Q: The target is a GGDEF domain-containing protein from Chloroflexota: MVTHSYPNKPLDWSGALQRRVFLDEAVTEFRKFQRYGHPFAFLILDIDEWQAFSQRTAPQIAETVLKQLVTALTQMLREHDRIGRLGSDEFGVLLLETDRQAALRTAERIRQDCAALVFSLGEQDYTLTLSIGGSLPRVEDSSFEKVFLRADQALQRAKQNGRNRVELE

The starting nanobody is: QVQLVESGGGLVQPGGSLRLSCAASGSISSLNLIGWYRQAPGEQRESVASMLSSGSTRYADSVKGRFTISRDNAKNTVALQMNSLKPEDTAVYYCHAIRIPNRRVNDYWGQGTQVTVSS

Backbone model:
């Protein structure tokens, strides 16, 4: 007999939460903000030049680098923070109980620490940088989609302004 | 460089138990993550169980409640206790580790040990 006591956090193959699960948790945190004023920050992390990297490497190498990246990102976050897969080269991060100043410090630390990592695969070394866009909920937001949109717009500015940078709305 | 060697695989009947062991050449306390993957024929390699340096563990949904990962720092080994085995658990099981010394992220894999659950 197979017994499930609680819904588990389904992971995708990289080790991050599946997109749907991550976004459901983000909506839950938005509702807590609406009811109780609990702050949180939402970040979108985008791997700079990922398509070029993945096209010039074997698919297994690209997959291993993503797993290594998620392992490293998990080490950079608190246990109650969340990381989810949003797309092929995009990850979402929820920073719980986090105001704007703390979110900016954390996003910069993630960017700097990632840029300092060397990903070693056999005889080859790889480096990656992240562009990060973020936002926090506002009292006038009607839904989490507003937070998501602002974080995405911030991410696009980070990419347009030279990549390897943080933009927070 | 970390070398990983698995042992404990074999043939077992459904409902039976096996204990896999992974011996590491370097200190397992220095690993950021150590765990087990499995790969059935024609399938992608999937994570089964892992343990962070903090001791925090994660399990695939398909094995939660049946498998237990543990480590023995004195013997420098990590084990996977597999109970209530099912035919679907048949696969090659690999010990896997990630180590991030001085900002370098390295993967290490064992050679694999076959587990066969057959009625």
């Amino acid at each position: 007999m197979v017994t499930h006591s609680y819904p588990n956090k389904p992971l995708d193959w990289s080790g991050a939460l599946q997109r749907r699960v991550f976004l459901d948790e983000a909506v839950t945190e938005f509702r807590k903000f609406q009811r109780y004023g609990h702050p949180f920050a939402f970040l979108i992390l985008d791997i700079d030049e990922w398509q070029a990297f993945s096209q010039r490497t074997a698919p297994q190498i690209a997959e291993t680098v993503l797993k290594q990246l998620v392992t490293a990102l998990t080490q950079m976050l608190r246990e109650h923070d969340r990381i989810g897969r949003l797309g092929s080269d995009e990850f979402g991060v929820l920073l719980l109980e986090t105001d704007r100043q703390a979110a900016l410090r954390t996003a910069e630390r993630i960017r700097q620490d990632c840029a300092a990592l060397v990903f070693s695969l056999g005889e080859q070394d790889y480096t990656l940088t992240l562009s990060i866009g973020g936002s926090l909920p506002r009292v006038e937001d009607s839904s989490f989609e507003k937070v998501f949109l602002r974080a995405d717009q911030a991410l696009q500015r980070a990419k347009q302004n030279g990549r390897n940078r943080v933009e927070l709305e | 460089q970390v070398q990983l060697v698995e042992s404990g695989g074999g043939l077992v009947q459904p409902g039976g138990s096996l204990r896999l062991s992974c011996a590491a050449s370097g200190s397992i306390s220095s690993l950021n993550l150590i765990g087990w993957y499995r790969q059935a024929p024609g399938e992608q390699r999937e994570s089964v169980a892992s343990m962070l340096s903090s001791g925090s563990t994660r399990y695939a949904d398909s094995v939660k409640g049946r498998f237990t990962i543990s480590r023995d720092n004195a013997k420098n080994t990590v084990a996977l206790q597999m109970n209530s085995l099912k035919p679907e658990d048949t696969a090659v099981y690999y010990c896997h580790a990630i180590r991030i010394p001085n900002r370098r992220v390295n993967d290490y894999w064992g050679q694999g040990t076959q587990v066969t659950v057959s009625s």

A: All structures and outcomes here are computed predictions about the interface, not measurements.

Q: Numbering sequentially along each chain, what does threonine in place of the nanobody's Asp107 do?

A: This CDR3 residue has no assignable contacts, since the starting nanobody cannot be placed reliably. Predicted binding is reduced. The mutant also lacks a dependable pose, leaving the cause unclear.

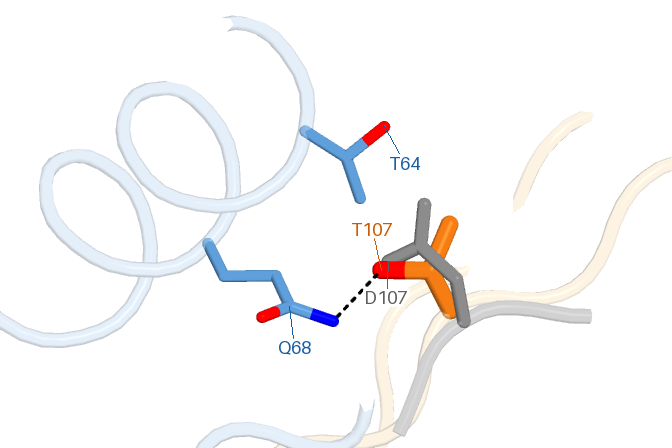
Threonine (orange) in place of Asp107 (gray), with target Thr64 and Gln68 (blue). Only one of the repeated predictions is pictured each time, with dashes for its possible hydrogen bonds; the discussion ignores those that don't recur across predictions.

Q: What about proline in place of Asn32 in CDR1, with glycine, aspartate and asparagine in place of Ser54, Ser56 and Arg58 in CDR2?

A: Predicted affinity increases greatly, and this mutant becomes the reference for further mutations and comparisons. Pro32 rests against target Gln75, Asp56 meets target Lys9, and Asn58 touches target Trp13 and hydrogen-bonds to its backbone. Gly54 has no consistent partner. The new contacts may anchor the loops, but no single mutation can take credit.

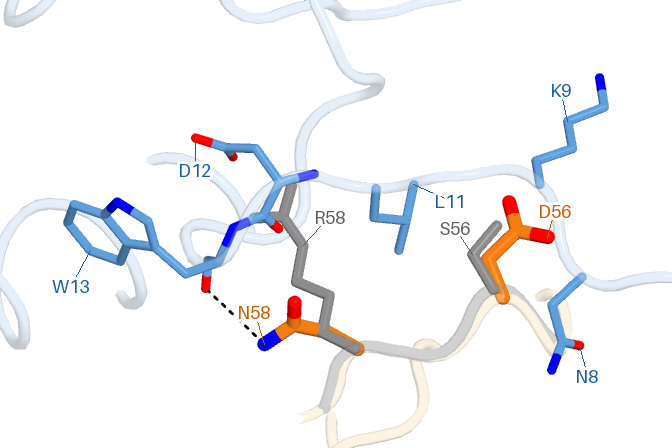
Aspartate and asparagine in place of Ser56 and Arg58, superimposed near target Lys9 and Trp13.

Q: And glutamate in place of Ile100?

A: This CDR3 isoleucine touches Ala72 on a target helix. Predicted binding is sharply reduced. No reliable pose remains, perhaps because burying a charge against alanine is costly.

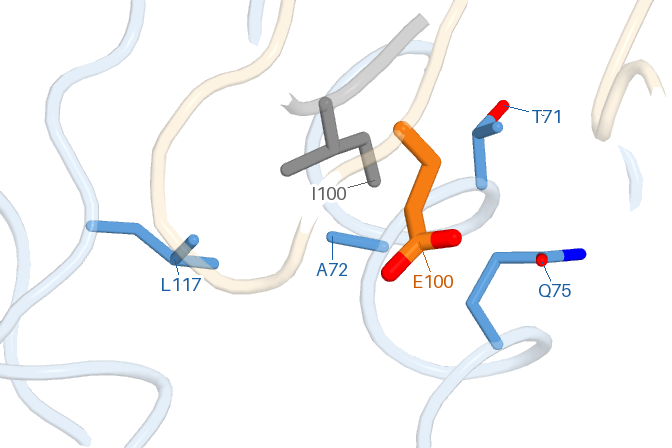
Glutamate in place of Ile100, superimposed near target Thr71, Ala72 and Gln75.

Q: How about serine and arginine back in place of Asp56 and Asn58?

A: The reference pair contacts target Lys9 and Trp13. Predicted affinity decreases. The nanobody sits differently, with Ser56 hydrogen-bonding to target Glu90 and Arg58 against target Gly87, suggesting that this pair helps select the site.

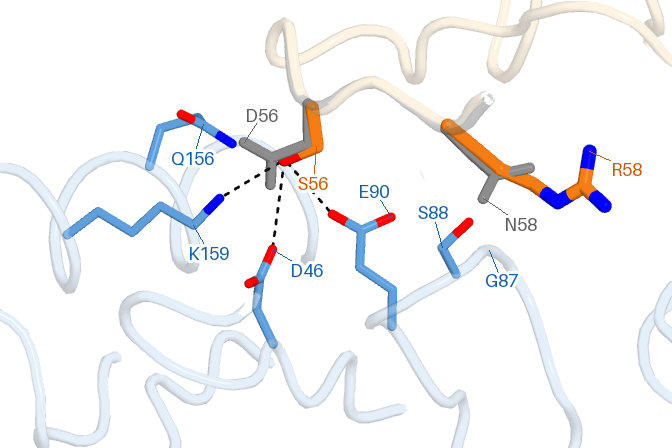
Serine and arginine in place of Asp56 and Asn58, superimposed near target Gly87 and Glu90.

Q: Suppose those two mutations come with glutamate in place of Leu33 and leucine in place of Thr57?

A: Besides that pair's contacts, Leu33 lies against target Lys67 and Thr57 hydrogen-bonds to target Asn8. Predicted binding is greatly reduced. The mutant cannot be placed with confidence, possibly because both CDR1 and CDR2 are disturbed.

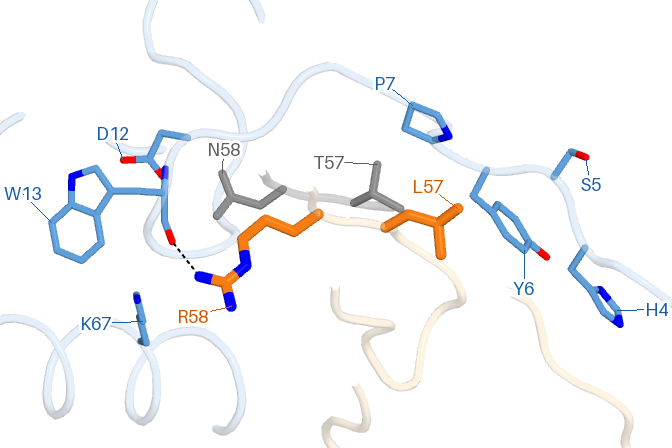
Leucine and arginine in place of Thr57 and Asn58, with target Tyr6, Asp12 and Trp13.

Q: What of asparagine in place of Leu52 and threonine in place of Asn106?

A: Leu52 grazes target Leu11 and Gly15, and Asn106 grazes target Ser120. Predicted binding is improved, making this the reference. Both new residues remain peripheral, so the benefit may be indirect. Nanobody Tyr37 gains a hydrogen bond to target Lys67, Thr57 trades its bond to target Asn8 for backbone pairing with Leu11, and Arg104 reaches target Ser120, although Asn58 loses its packing against target Trp13.

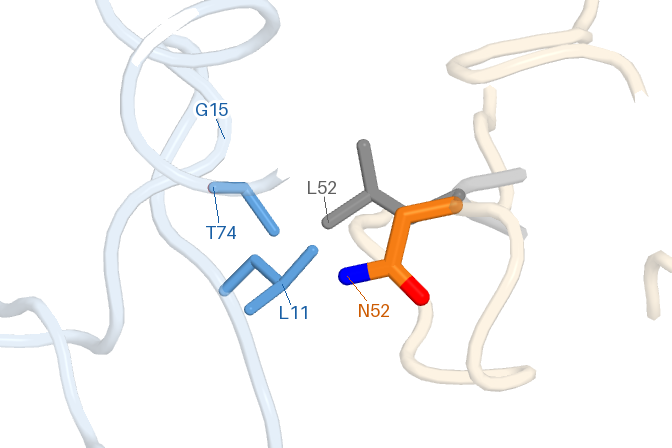
Asparagine in place of Leu52, with target Leu11, Gly15 and Thr74.

Q: And valine in place of Leu33?

A: The leucine leans on target Lys67. Predicted affinity decreases. Valine meets target Thr71 instead, and nanobody Ile98 loses target Gln68 amid other contact changes. Leucine's longer reach probably suits the lysine's hydrocarbon stem.

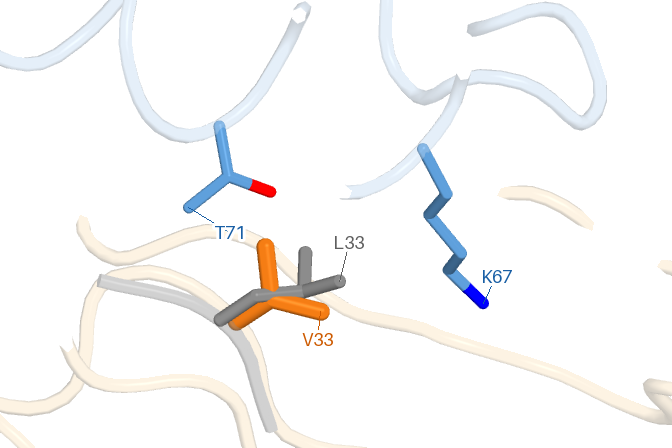
Valine in place of Leu33, with target Lys67 and Thr71.

Q: What does alanine in place of Pro101 do?

A: This CDR3 proline has no lasting target contact. Predicted affinity increases, and the mutant becomes the reference. Alanine has no partner either, but nanobody Pro32 and Ile100 now reach target Thr71, while Arg103 loses target Leu117. Removing the rigid ring may let the loop settle.

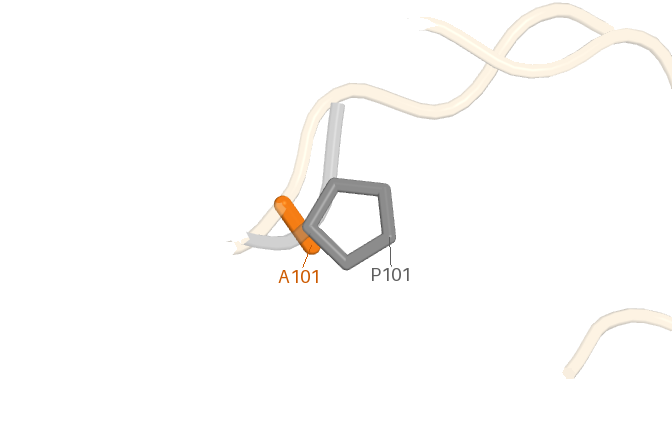
Alanine in place of Pro101, with no target residue close enough to show.

Q: What about tyrosines in place of Ser53 and Asn58, histidine in place of Arg103 and leucine in place of Arg104?

A: Ser53 hydrogen-bonds to target Gln75, Asn58 touches target Asp12, and Arg103 pairs backbones with target Val118. Arg104 covers target Val118 and Ser120 and forms a salt bridge with Asp125. Predicted binding is strongly reduced. The pose shifts, Tyr58 adds target Trp13 and His103 keeps the pairing, but Tyr53 has no steady partner and Leu104 cannot form the bridge. That lost charge pair may contribute.

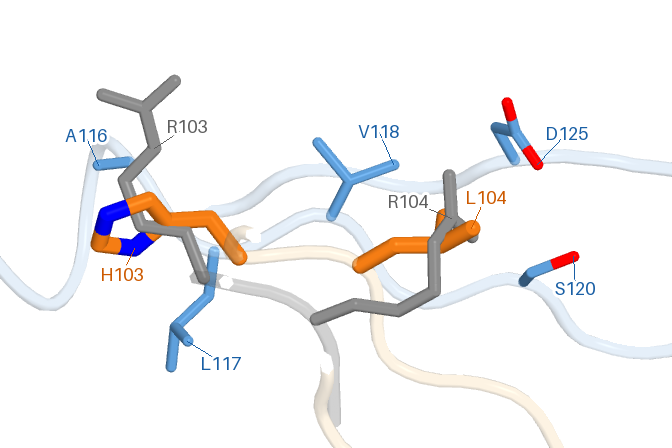
Histidine and leucine in place of Arg103 and Arg104, with target Val118, Ser120 and Asp125.

Q: And leucine in place of Thr57 with tyrosine in place of Ile100?

A: Thr57 pairs backbones with target Leu11, while Ile100 sits against target Thr71, Ala72 and Gln75. Predicted affinity decreases steeply. Leu57 extends the pairing to target Lys9, and Tyr100 exchanges target Thr71 for Leu117. The ring may fit the helix poorly, though its effect is not isolated.

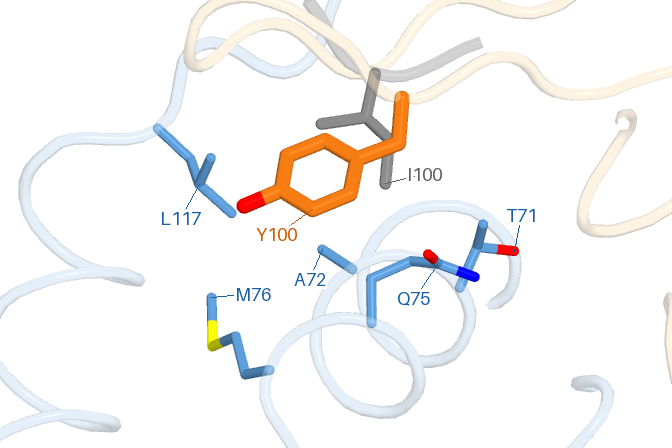
Tyrosine in place of Ile100, with target Thr71, Ala72, Gln75 and Leu117.

Q: How does lysine in place of Asn58 fare?

A: The asparagine touches target Asp12. Predicted binding is greatly reduced. Lysine contacts target Leu11 and Trp13, but nanobody Asp56 loses its packing against target Lys9 and Leu11. A long, positive side chain may unsettle CDR2 along this target loop.

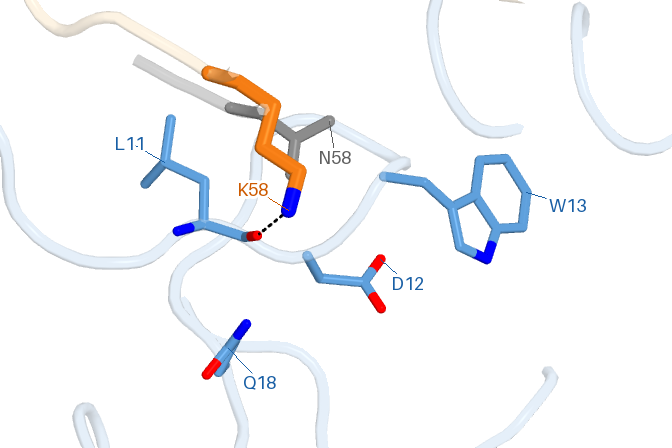
Lysine in place of Asn58, with target Leu11, Asp12 and Trp13.

Q: What about methionine in place of Asp56 and histidine in place of Ile100?

A: Asp56 meets target Lys9 and Leu11, and Ile100 meets target Thr71, Ala72 and Gln75. Predicted affinity decreases. Met56 keeps only Leu11, while His100 hydrogen-bonds to Gln75 but leaves Thr71 for target Leu117. Losing either the acid near a lysine or the aliphatic fit could matter.

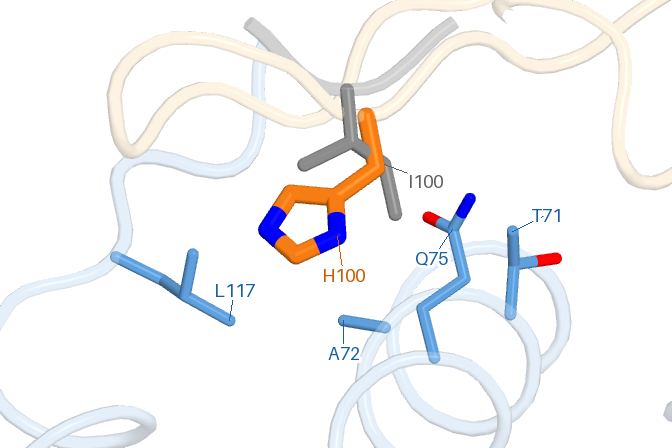
Histidine in place of Ile100, with target Thr71, Gln75 and Leu117.

Q: And asparagines in place of Pro32 and Thr106, serine in place of Asp56 and arginine in place of Asn58?

A: Pro32 touches target Thr71 and Gln75, Thr106 skims target Gln68 and Ser120, and the CDR2 pair contacts target Lys9, Leu11 and Asp12. Predicted binding is reduced. In a shifted pose, Asn32 and Asn106 hydrogen-bond to target Gln75 and Ser120 respectively, and Arg58 meets target Leu11 and Trp13. Ser56 is nearly detached, which may outweigh those gains.

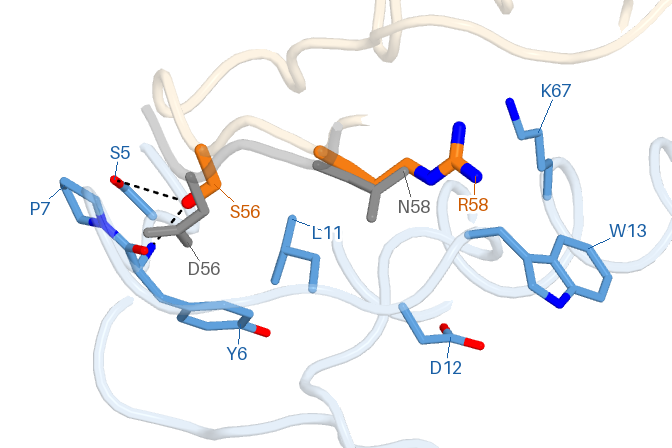
Serine and arginine in place of Asp56 and Asn58, with target Tyr6, Leu11 and Trp13.

Q: What happens with glutamate in place of Asp107?

A: The aspartate hydrogen-bonds to target Gln68. Predicted affinity decreases. Glutamate only brushes target Thr64, Gln68 and Ser120. The charge is the same, so the extra length probably spoils the bond's geometry.

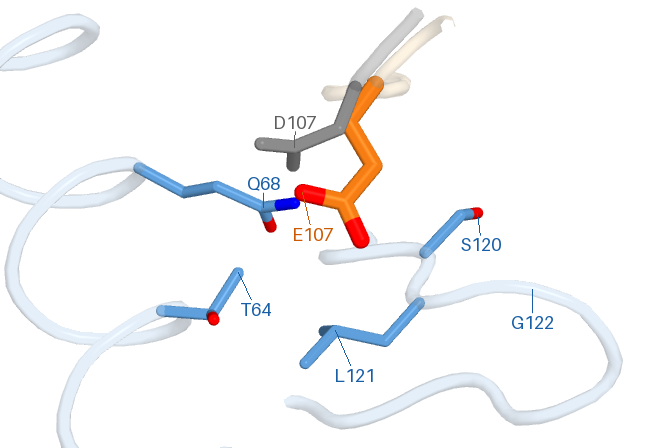
Glutamate in place of Asp107, with target Thr64, Gln68 and Ser120.

Q: And valine in place of Ile98 with leucine in place of Val105?

A: Ile98 lies on target Lys67, Gln68 and Thr71. Val105 nestles among target Gln68, Leu117 and Phe119, pairing backbones with Val118 and Ser120. Predicted binding is severely reduced. Val98 keeps only Thr71, Leu105 adds target Ala72, and nanobody Leu33 loses target Lys67. This patch seems to need a precise shape as well as hydrophobicity.

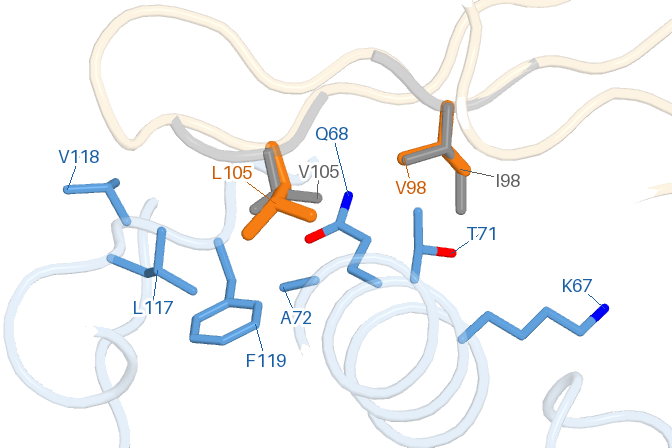
Valine and leucine in place of Ile98 and Val105, with target Gln68, Thr71 and Phe119.

Q: What of serine, phenylalanine, glutamine and leucine in place of Pro32, Thr57, Ile98 and Arg103, respectively?

A: Pro32 and Ile98 contact the target helix, while Thr57 and Arg103 bond to the backbones of target Leu11 and Val118. Predicted affinity decreases greatly. No trustworthy pose emerges to explain why, though polar glutamine may disrupt the helix packing.

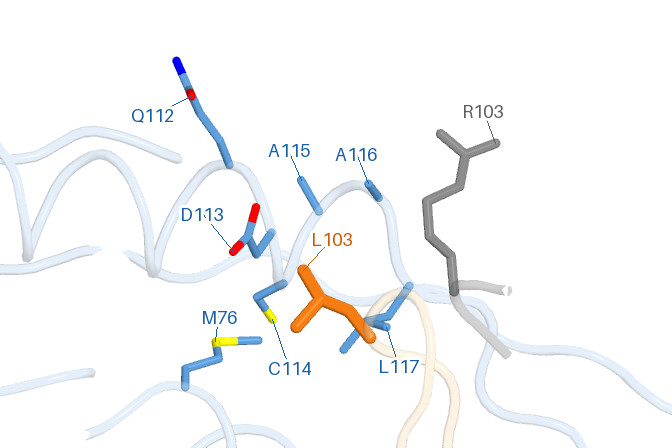
Leucine in place of Arg103, superimposed near target Ala116 and Leu117.

Q: How about tyrosine in place of Asn58 alone?

A: The asparagine rests on target Asp12. Predicted binding is improved, and this becomes the reference. Tyrosine spans target Leu11, Asp12 and Trp13, probably benefiting from its broad, uncharged ring. The earlier mutant containing it therefore likely suffers from its other mutations.

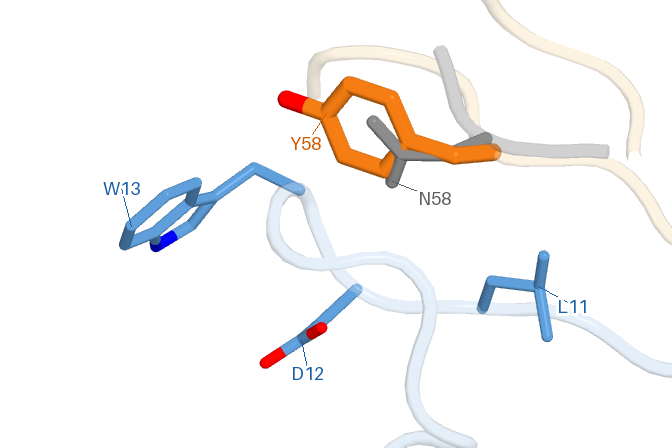
Tyrosine in place of Asn58, with target Leu11, Asp12 and Trp13.

Q: And glycine in place of Pro32?

A: Proline contacts target Thr71 and Gln75. Predicted binding is essentially unchanged, so the reference keeps proline. Glycine hardly reaches either residue, and nanobody Ser53 loses its hydrogen bond to Gln75, suggesting that these contacts contribute little.

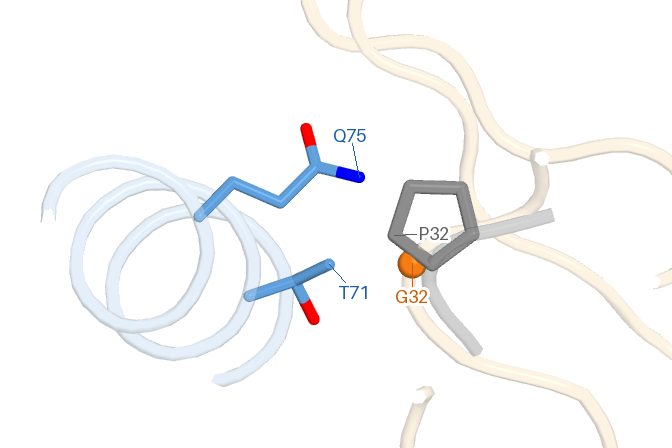
Glycine in place of Pro32, with target Thr71 and Gln75.

Q: Which design is best overall?

A: The reference carrying Pro32, Asn52, Gly54, Asp56, Tyr58, Ala101 and Thr106 has a confidently modelled interface, and its predicted binding is greatly improved over the start: QVQLVESGGGLVQPGGSLRLSCAASGSISSLPLIGWYRQAPGEQRESVASMNSGGDTYYADSVKGRFTISRDNAKNTVALQMNSLKPEDTAVYYCHAIRIANRRVTDYWGQGTQVTVSS

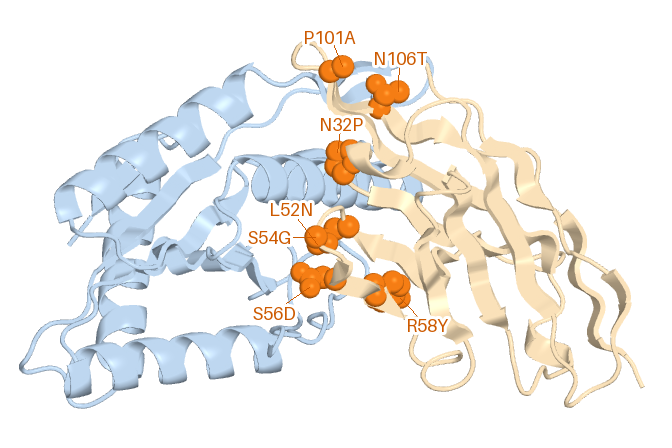
The whole complex, with the target pale blue, the nanobody pale orange and side chains differing from the start as orange spheres.

Q: What does this target want from a binder?

A: The predictions favor closely fitted aliphatic side chains, nanobody Leu33, Ile98, Ile100 and Val105, along the target helix from Lys67 to Gln75, with a short acid, Asp107, bonding to target Gln68. CDR3 also pairs backbones with the target strand at Val118 and Ser120, while its Arg104 offers a positive charge to target Asp125.

Along the target loop from Asn8 to Trp13, they favor nanobody Asp56, backbone bonding through Thr57 and an aromatic Tyr58. Elsewhere in the nanobody, alanine is preferred to proline at 101, and position 32 tolerates glycine.

They disfavor positive charge at 58, glutamate at 100, shortening Leu33 and lengthening Asp107. Combined mutants also argue, less certainly, against rings at 100, resizing Ile98 and Val105, and removing the charge of Arg104.